Side-chain replacements in a minibinder against a Penaeus vannamei hemicentin-2-like protein

The target was the putative hemicentin-2-like protein of Penaeus vannamei, possibly a single domain of it: MNLPLSPAVPMSSAYGVSGAPGKLPCVVIQRQLRDTPVLVLWYKDGARLPFFTLDLRESGDKKEFVDHDVRGRVRSDISGSFLAFDPLVGSDTGIYKCRVDFENSPTLAALVNLTVYGKEAVVVVDA

The starting minibinder was: SMSEKELIKALEELKKEIEEKIKAGKATIESLVEDFEKAMELIMGLASEEDKAGKKGEKAQEFFAEILKILKKKIEELEAQ

Predicted complex (target, then binder):
Amino acid sequence: MNLPLSPAVPMSSAYGVSGAPGKLPCVVIQRQLRDTPVLVLWYKDGARLPFFTLDLRESGDKKEFVDHDVRGRVRSDISGSFLAFDPLVGSDTGIYKCRVDFENSPTLAALVNLTVYGKEAVVVVDA
Amino acid sequence: SMSEKELIKALEELKKEIEEKIKAGKATIESLVEDFEKAMELIMGLASEEDKAGKKGEKAQEFFAEILKILKKKIEELEAQ
Repeated sequence: MNLPLSPAVPMSSAYGVSGAPGKLPCVVIQRQLRDTPVLVLWYKDGARLPFFTLDLRESGDKKEFVDHDVRGRVRSDISGSFLAFDPLVGSDTGIYKCRVDFENSPTLAALVNLTVYGKEAVVVVDA
Repeated sequence: SMSEKELIKALEELKKEIEEKIKAGKATIESLVEDFEKAMELIMGLASEEDKAGKKGEKAQEFFAEILKILKKKIEELEAQ
């Protein structure tokens, strides 16, 4: 069997509504159940620097380093399983990458394509 | 394992190197990304024992934030060229 030796990072889709909360899953953590994540980095739209960094090395005591542009409305859960926005805004629309470093396994990454709809778009759909 | 004093000194030195590289016109996007990785490795070395004593690490985190602002600004400038 000829599996591609992986130039492509897996991509999923997420959707939200402006003014409401939303979540981006870091599917890498869900897939790598046999090793301990130590660092989670989030990037947007191919940016060279992450806007959100999560240190998981101290059990039960996460350290978040957040770009001030999103400080106060972006958080992670304790395990690094998702990035939560509260609220979402339209400019949050974009392609996100979560990069996860593990204690023993190679670094893995995954992409999430987030689309944030305006409130008026939701009203039209509900007609 | 690094004390906060040692960490602050290392971050100050890194910031100075970054600023000198930028002033000399020698900064590249890849070198600035490497500088981010160095800063990240330093801040992640802050001992958790010092974090448990309350506001320890606050000054080191301020230096780290300053470095990030410099790096972000210069990378954005280079990408706009």

None of these binders was made or assayed, so every structure and binding effect is a prediction.

The first design was Val33Ala/Leu46Phe/Ser48Glu/Asp51Glu, all in the binder's second helix. Val33 had rested against target Arg48, Leu46 and Ser48 had grazed target Lys63 and Glu58 respectively, and Asp51 had formed a salt bridge with that lysine. Predicted binding was greatly reduced. No reliable bound arrangement emerged, so contacts could not show which replacement was responsible.

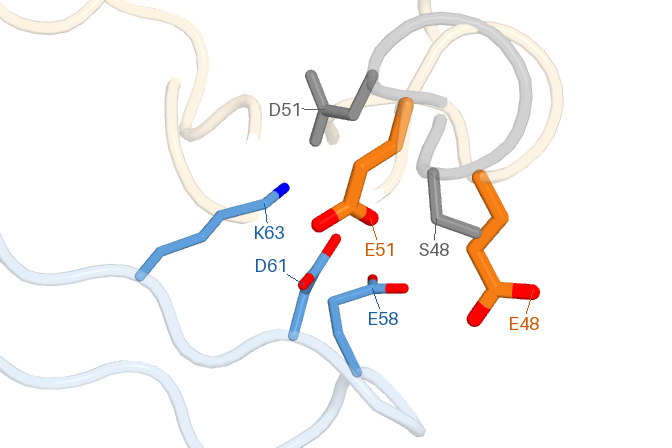
Asp51Glu and Ser48Glu, with old side chains in gray, new ones in orange, and target Glu58, Asp61 and Lys63 in blue. Dashes in these pictures mark polar contacts in a single prediction; the text goes by what most predictions agree on, which may be fewer bonds.

Next came Val33Glu/Met40Thr/Met44Tyr/Ser48His. Besides Val33 and Ser48, this altered Met40, which lay on target Thr53, and Met44, which lay across target Leu39, Asp55 and Arg57 and made a backbone hydrogen bond to the arginine. The set was predicted to be strongly deleterious. The binder could not be placed with confidence, perhaps because three nonpolar contact residues had become more polar at once.

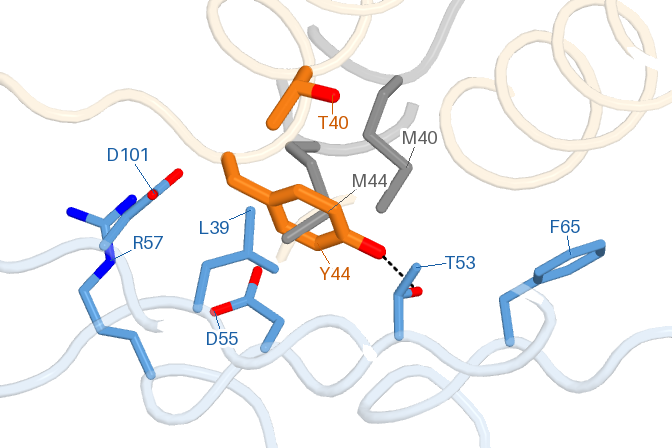
Met44Tyr and Met40Thr with target Leu39, Thr53, Asp55, Arg57 and Phe65.

Phe36Tyr added a hydroxyl to a ring that sat against target Leu49 and Pro50. It was predicted to be neutral, and the starting design remained the incumbent. Tyrosine kept both contacts and hydrogen-bonded to target Thr53. Elsewhere, binder Glu37 lost its salt bridge to target Arg99, and binder Glu49 approached the like-charged target Glu58, which may have offset the new bond.

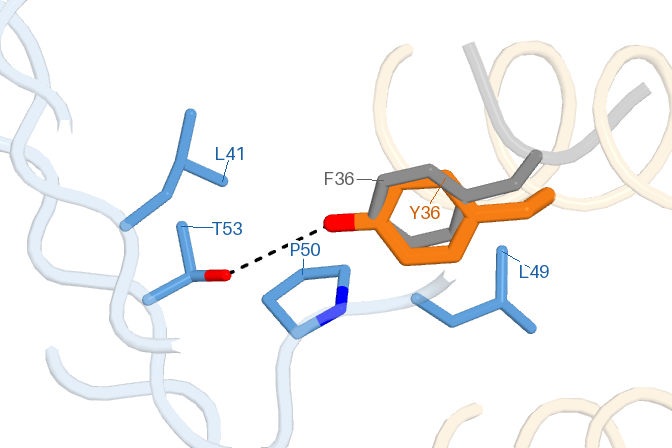
Phe36Tyr among target Leu41, Leu49, Pro50 and Thr53.

Phe36Ala removed the same ring from target Leu49 and Pro50, leaving only a methyl group. This was expected to reduce affinity severely, and no convincing complex formed. Since tyrosine had been tolerated, the likely requirement was a large side chain to cover this nonpolar stretch of target loop.

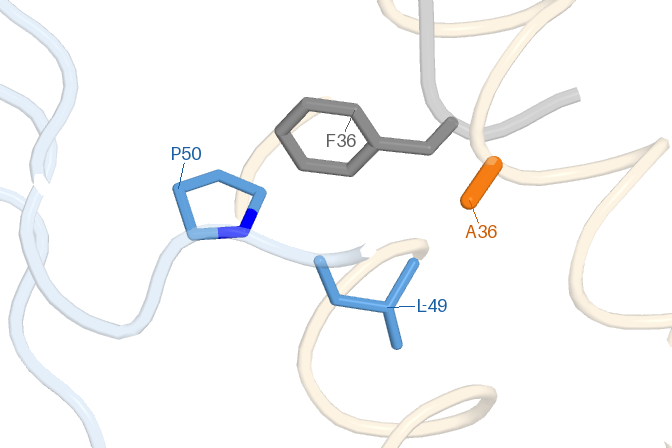
Phe36Ala beside target Leu49 and Pro50.

In Ile29Lys/Glu30Val/Glu37Asp/Met44Lys, the old Ile29 and Glu30 had held target Arg48 by packing and a salt bridge, Glu37 had paired with target Arg99, and Met44 had covered target Leu39, Asp55 and Arg57. The design was predicted to impair binding badly. Its placement was uncertain, so repulsion between the new lysines and the target's arginines was only a plausible explanation.

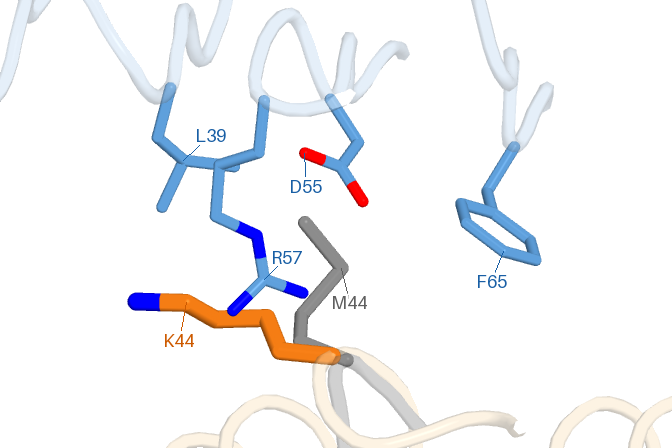
Met44Lys, laid onto the earlier design's pose, with target Leu39, Asp55, Arg57 and Phe65.

Met44Ile put a shorter, branched side chain where methionine had spanned target Leu39, Asp55 and Arg57. Predicted binding was greatly improved, and this design became the incumbent. Isoleucine kept only the Leu39 contact, but binder Met40 and Ala47 now reached target Phe65, and binder Gln61 hydrogen-bonded to the backbone of target Glu64. The compact, less flexible residue probably let both binding helices settle against that target strand.

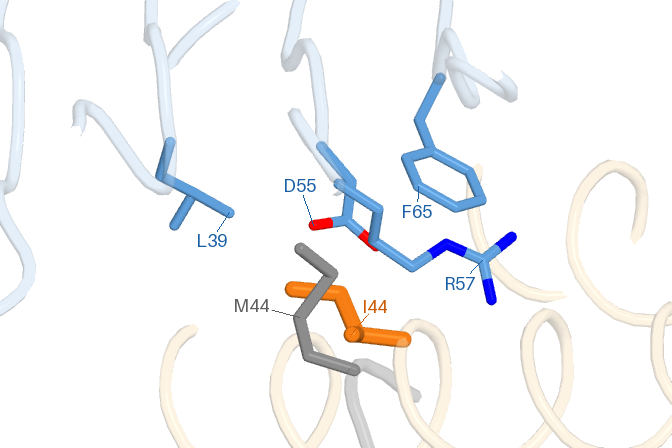
Met44Ile with target Leu39, Asp55, Arg57 and Phe65.

Ile44Val trimmed one carbon from the residue touching target Leu39. Predicted binding was essentially unchanged, and isoleucine was retained. Valine leaned on target Asp55 instead, suggesting that a compact, branched shape mattered more here than the particular contact with Leu39.

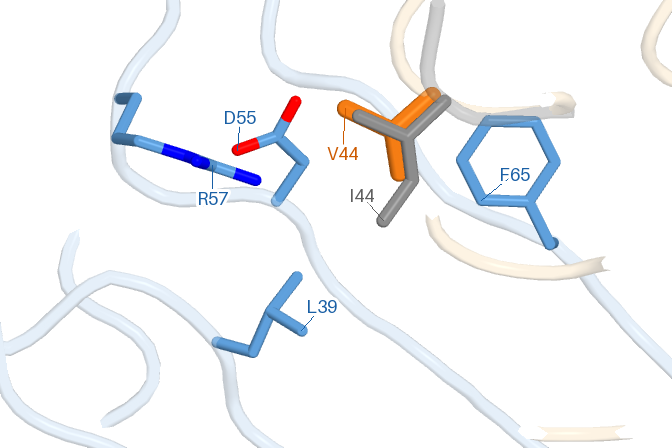
Ile44Val with target Leu39, Asp55, Arg57 and Phe65.

Glu30Pro/Ile43Phe/Phe64Ile/Ala65Gly involved the second and third helices. In the incumbent, Glu30 only brushed target Arg48, Ile43 met target Phe65, Phe64 covered target Phe65 and Val66, and Ala65 touched target His68. The combination was predicted to be highly deleterious. Ile64 still reached target Phe65, but Phe43 and Gly65 made only glancing contacts and Pro30 no lasting one. Binder Ala47 and Gln61 let go of the target strand, although binder Leu68 gained target Phe65 and binder Glu79 paired with target Arg48. Poorer fit around the target's ring, or helices weakened by proline and glycine, could have been the cause.

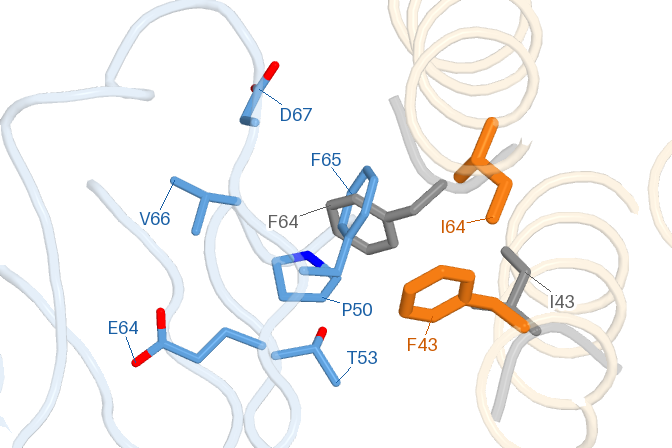
Phe64Ile and Ile43Phe with target Glu64, Phe65, Val66 and nearby residues.

Leu71Tyr enlarged a third-helix residue that only just reached target Leu49. It was expected to leave affinity about the same and was not kept. The tyrosine settled against Leu49 and binder Ile44 gained target Phe65, while binder Gln61 left that ring and moved its hydrogen bond from the backbone of target Glu64 to that of Val66. Gains and losses apparently balanced.

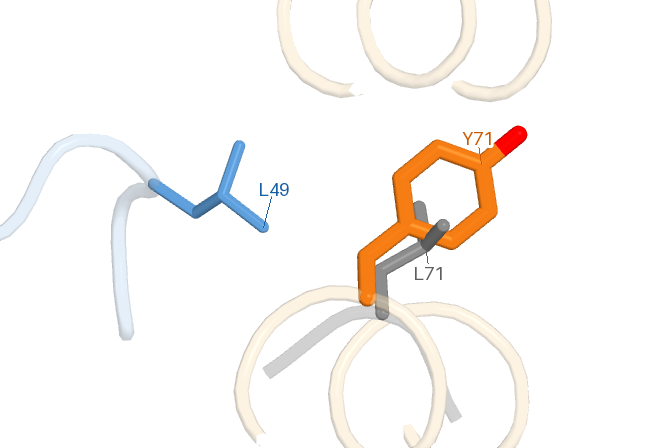
Leu71Tyr beside target Leu49.

Gly45Ala/Ala47Ser/Ser48Asp/Asp51Lys altered the later turns of the second helix. Gly45 and Ser48 had no persistent partner, Ala47 touched target Phe65, and Asp51 bridged to target Lys63 while lying close to the like-charged target Asp61. The set was predicted to be beneficial, and all four replacements joined Ile44 in the new incumbent. Asp48 formed salt bridges with target Arg57 and Lys63, despite the nearby target Asp55, and Lys51 paired with target Asp61. Ser47 stayed on target Phe65, and Ala45 remained without a partner. Binder Ile44, Gln61 and Leu71 also gained contacts with target Phe65, the Val66 backbone and Leu49, respectively. Better charge matching was the likely reason, though no single replacement could be credited.

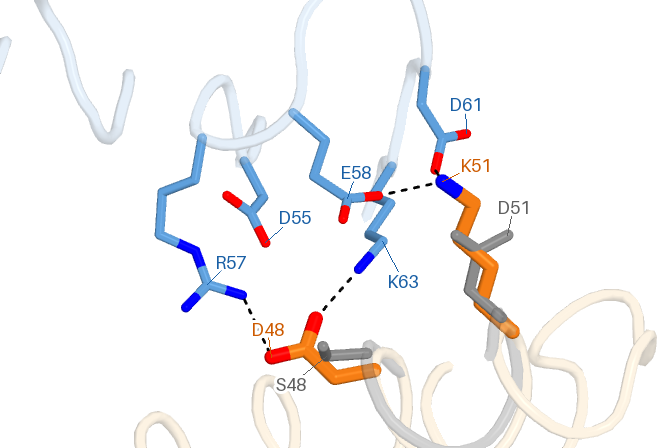
Asp51Lys and Ser48Asp with target Asp55, Arg57, Glu58, Asp61 and Lys63.

Lys72Ile replaced a third-helix lysine that bridged target Asp67 and Asp69. Predicted binding was sharply reduced, and the model gave no dependable complex. An isoleucine cannot pair with carboxylates, so the charge on this acidic loop had probably been an important anchor for the lysine and its helix.

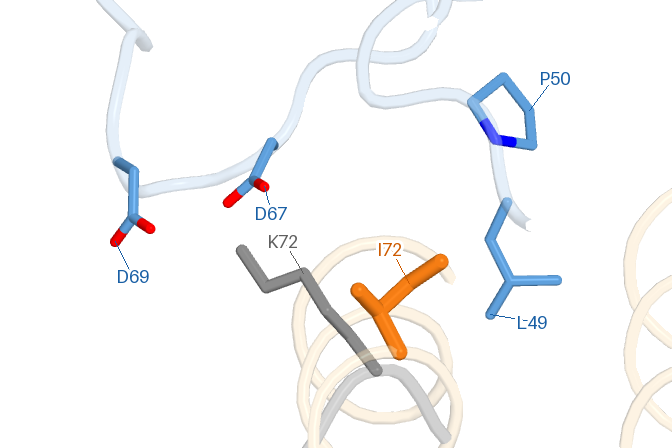
Lys72Ile, laid onto the earlier design's pose, with target Leu49, Pro50, Asp67 and Asp69.

Ile44Phe/Gln61Trp/Phe64Tyr/Ala65Glu enlarged four side chains. Ile44 had touched target Leu39 and Phe65, Gln61 had held target Val66 by packing and a backbone hydrogen bond, Phe64 had covered target Phe65 and Val66, and Ala65 had met target His68. The design was expected to reduce affinity greatly. Yet Phe44 spread onto target Thr53, Asp55 and Lys63, Trp61 lay on target Phe65, Val66 and Arg71, Tyr64 hydrogen-bonded to target Asp67, and Glu65 paired with target Arg71. Meanwhile binder Ser47, Leu68 and Lys72 lost target Phe65, Asp67 and Asp69, respectively. The added bulk may have displaced interactions worth more than those it created.

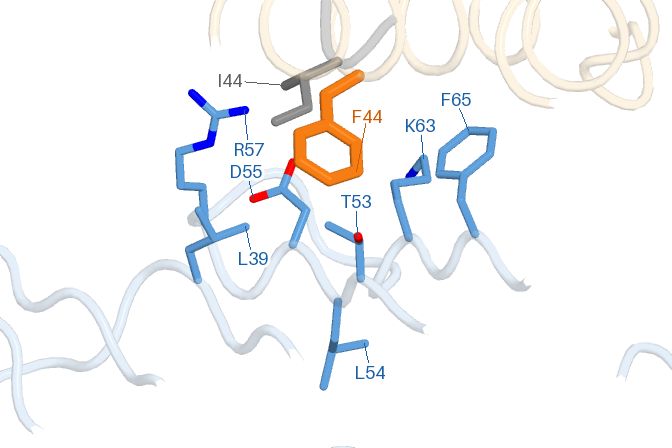
Ile44Phe with target Leu39, Thr53, Asp55, Lys63 and Phe65.

Ile43Met/Ile44Gln/Lys72Thr/Ile75Leu changed both isoleucines on target Phe65, the lysine on target Asp67 and Asp69, and Ile75, which rested on target Arg48 and Leu49. It was predicted to impair binding severely. The binder docked differently, with Gln44 hydrogen-bonded to target Arg99, Thr72 on target Phe65, Leu75 skimming target Leu49 and Met43 disengaged. Losing the lysine may have been enough, given Lys72Ile, but the other replacements could have contributed.

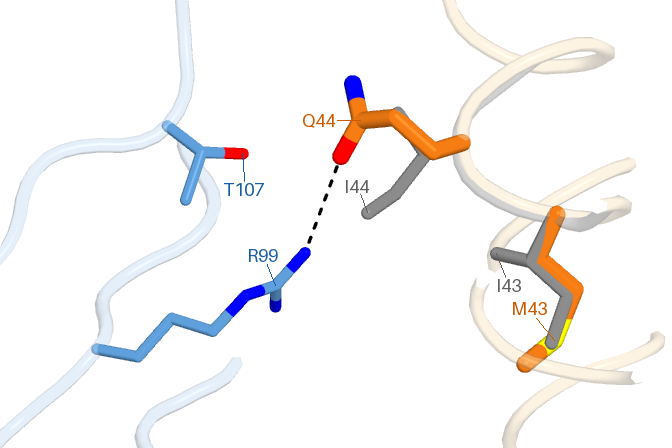
Ile44Gln and Ile43Met, with the old binder laid onto the new pose, near target Arg99 and Thr107.

Ala65Glu was then tried alone, at the alanine touching target His68. It was predicted to be neutral, and the incumbent stood. The glutamate lay against target His68 and Arg71, hydrogen-bonding to the first and forming a salt bridge with the second. These bonds may merely have repaid the cost of taking water from the carboxylate. The result also suggested that the earlier loss with Glu65 had involved the accompanying aromatic replacements.

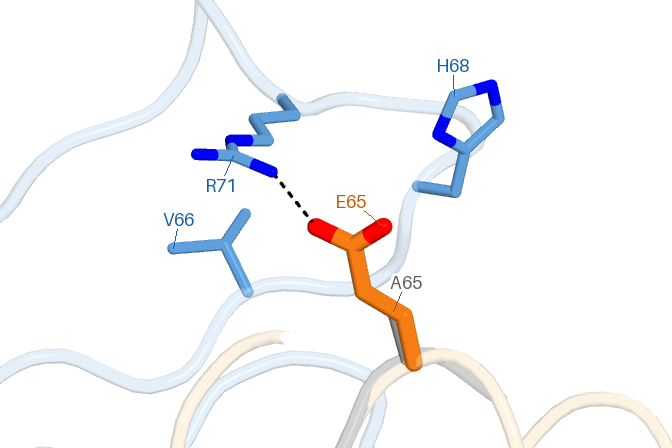
Ala65Glu with target Val66, His68 and Arg71.

Ser47Ala/Asp48Glu/Lys51Ser/Leu68Val revisited the serine on target Phe65 and the charged pair serving target Arg57, Lys63 and Asp61, and shortened Leu68, which touched target Leu49 and Asp67. Predicted binding was much reduced. Glu48 found no stable partner, Ser51 hydrogen-bonded to target Glu58, Ala47 and Val68 made only marginal contacts, and binder Gln61 lost its bond to the target backbone. Lost salt bridges and looser packing probably both counted. Keeping the negative charge at binder position 48 had not preserved its pairing.

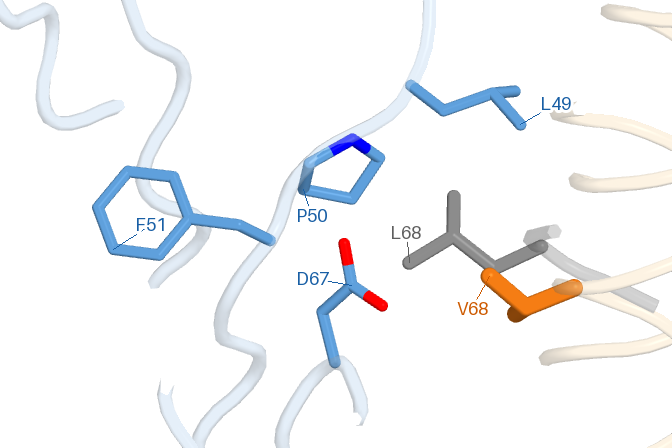
Leu68Val with target Leu49, Pro50, Phe51 and Asp67.

In Phe36Tyr/Ile44Val/Asp48Gln/Gln61Lys, the old residues had contacted, in order, target Leu49 and Pro50, Leu39 and Phe65, Arg57 and Lys63, and Val66. The set was predicted to be strongly deleterious. Tyr36 again hydrogen-bonded to target Thr53, but Val44 and Gln48 hardly reached the surface, and Lys61 lay on target Phe65 without the backbone bond. Because the first two replacements had been tolerated singly, suspicion fell on the other two, although those single tests had used earlier incumbents.

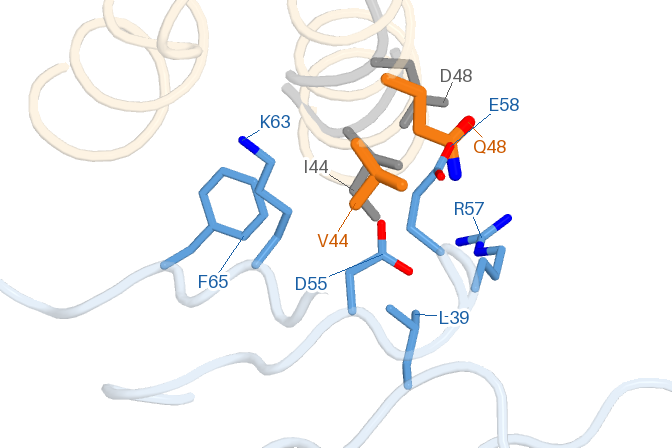
Ile44Val and Asp48Gln with target Leu39, Asp55, Arg57, Lys63 and Phe65.

Met40Pro replaced the second-helix methionine lying on target Thr53 and Phe65. It was expected to reduce affinity by a wide margin. Proline made no sustained contact, and binder Phe64 now touched target Thr53. Proline lacks both methionine's reach and a backbone amide hydrogen, so it probably left a gap and strained the helix.

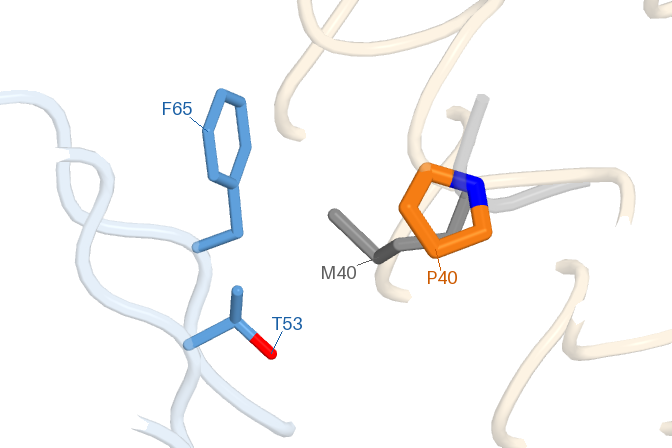
Met40Pro with target Thr53 and Phe65.

The best design overall was Met44Ile/Gly45Ala/Ala47Ser/Ser48Asp/Asp51Lys, with a confidently modelled interface and predicted binding greatly improved over the start: SMSEKELIKALEELKKEIEEKIKAGKATIESLVEDFEKAMELIIALSDEEKKAGKKGEKAQEFFAEILKILKKKIEELEAQ

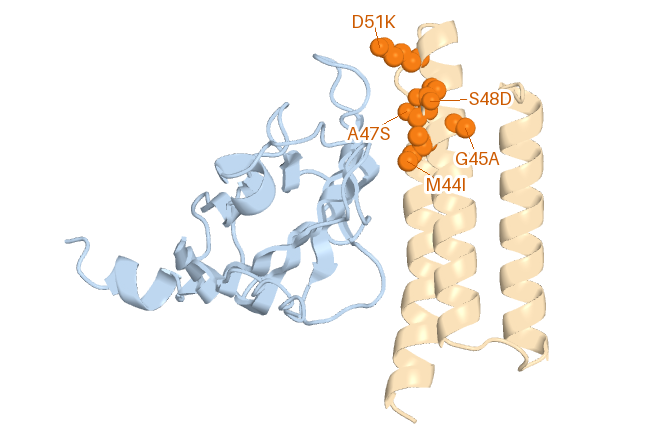
The whole final complex, with the target in pale blue, the binder in pale orange and side chains that differ from the start as orange spheres.

The predictions favored a closely fitted nonpolar face flanked by matched charges. Binder Met40, Ile43, Ile44, Ser47 and Phe64 surrounded target Phe65, while binder Phe36, Leu68, Leu71 and Ile75 gathered on target Leu49. Single replacements gave the firmest guidance, favoring an aromatic ring over alanine at binder position 36, a compact branched residue such as isoleucine or valine at 44, and lysine over isoleucine at 72, opposite target Asp67 and Asp69. Grouped replacements pointed less directly to aspartate at 48 for target Arg57 and Lys63, lysine at 51 for target Asp61, and glutamine at 61 for the target backbone.

The predictions disfavored proline at binder position 40, removal of the salt bridges from positions 48, 51 and 72, and several bulkier aromatics introduced together around target Phe65. Extra contacts from tyrosine at binder position 36 or 71, or glutamate at 65, were tolerated but brought no predicted gain in affinity.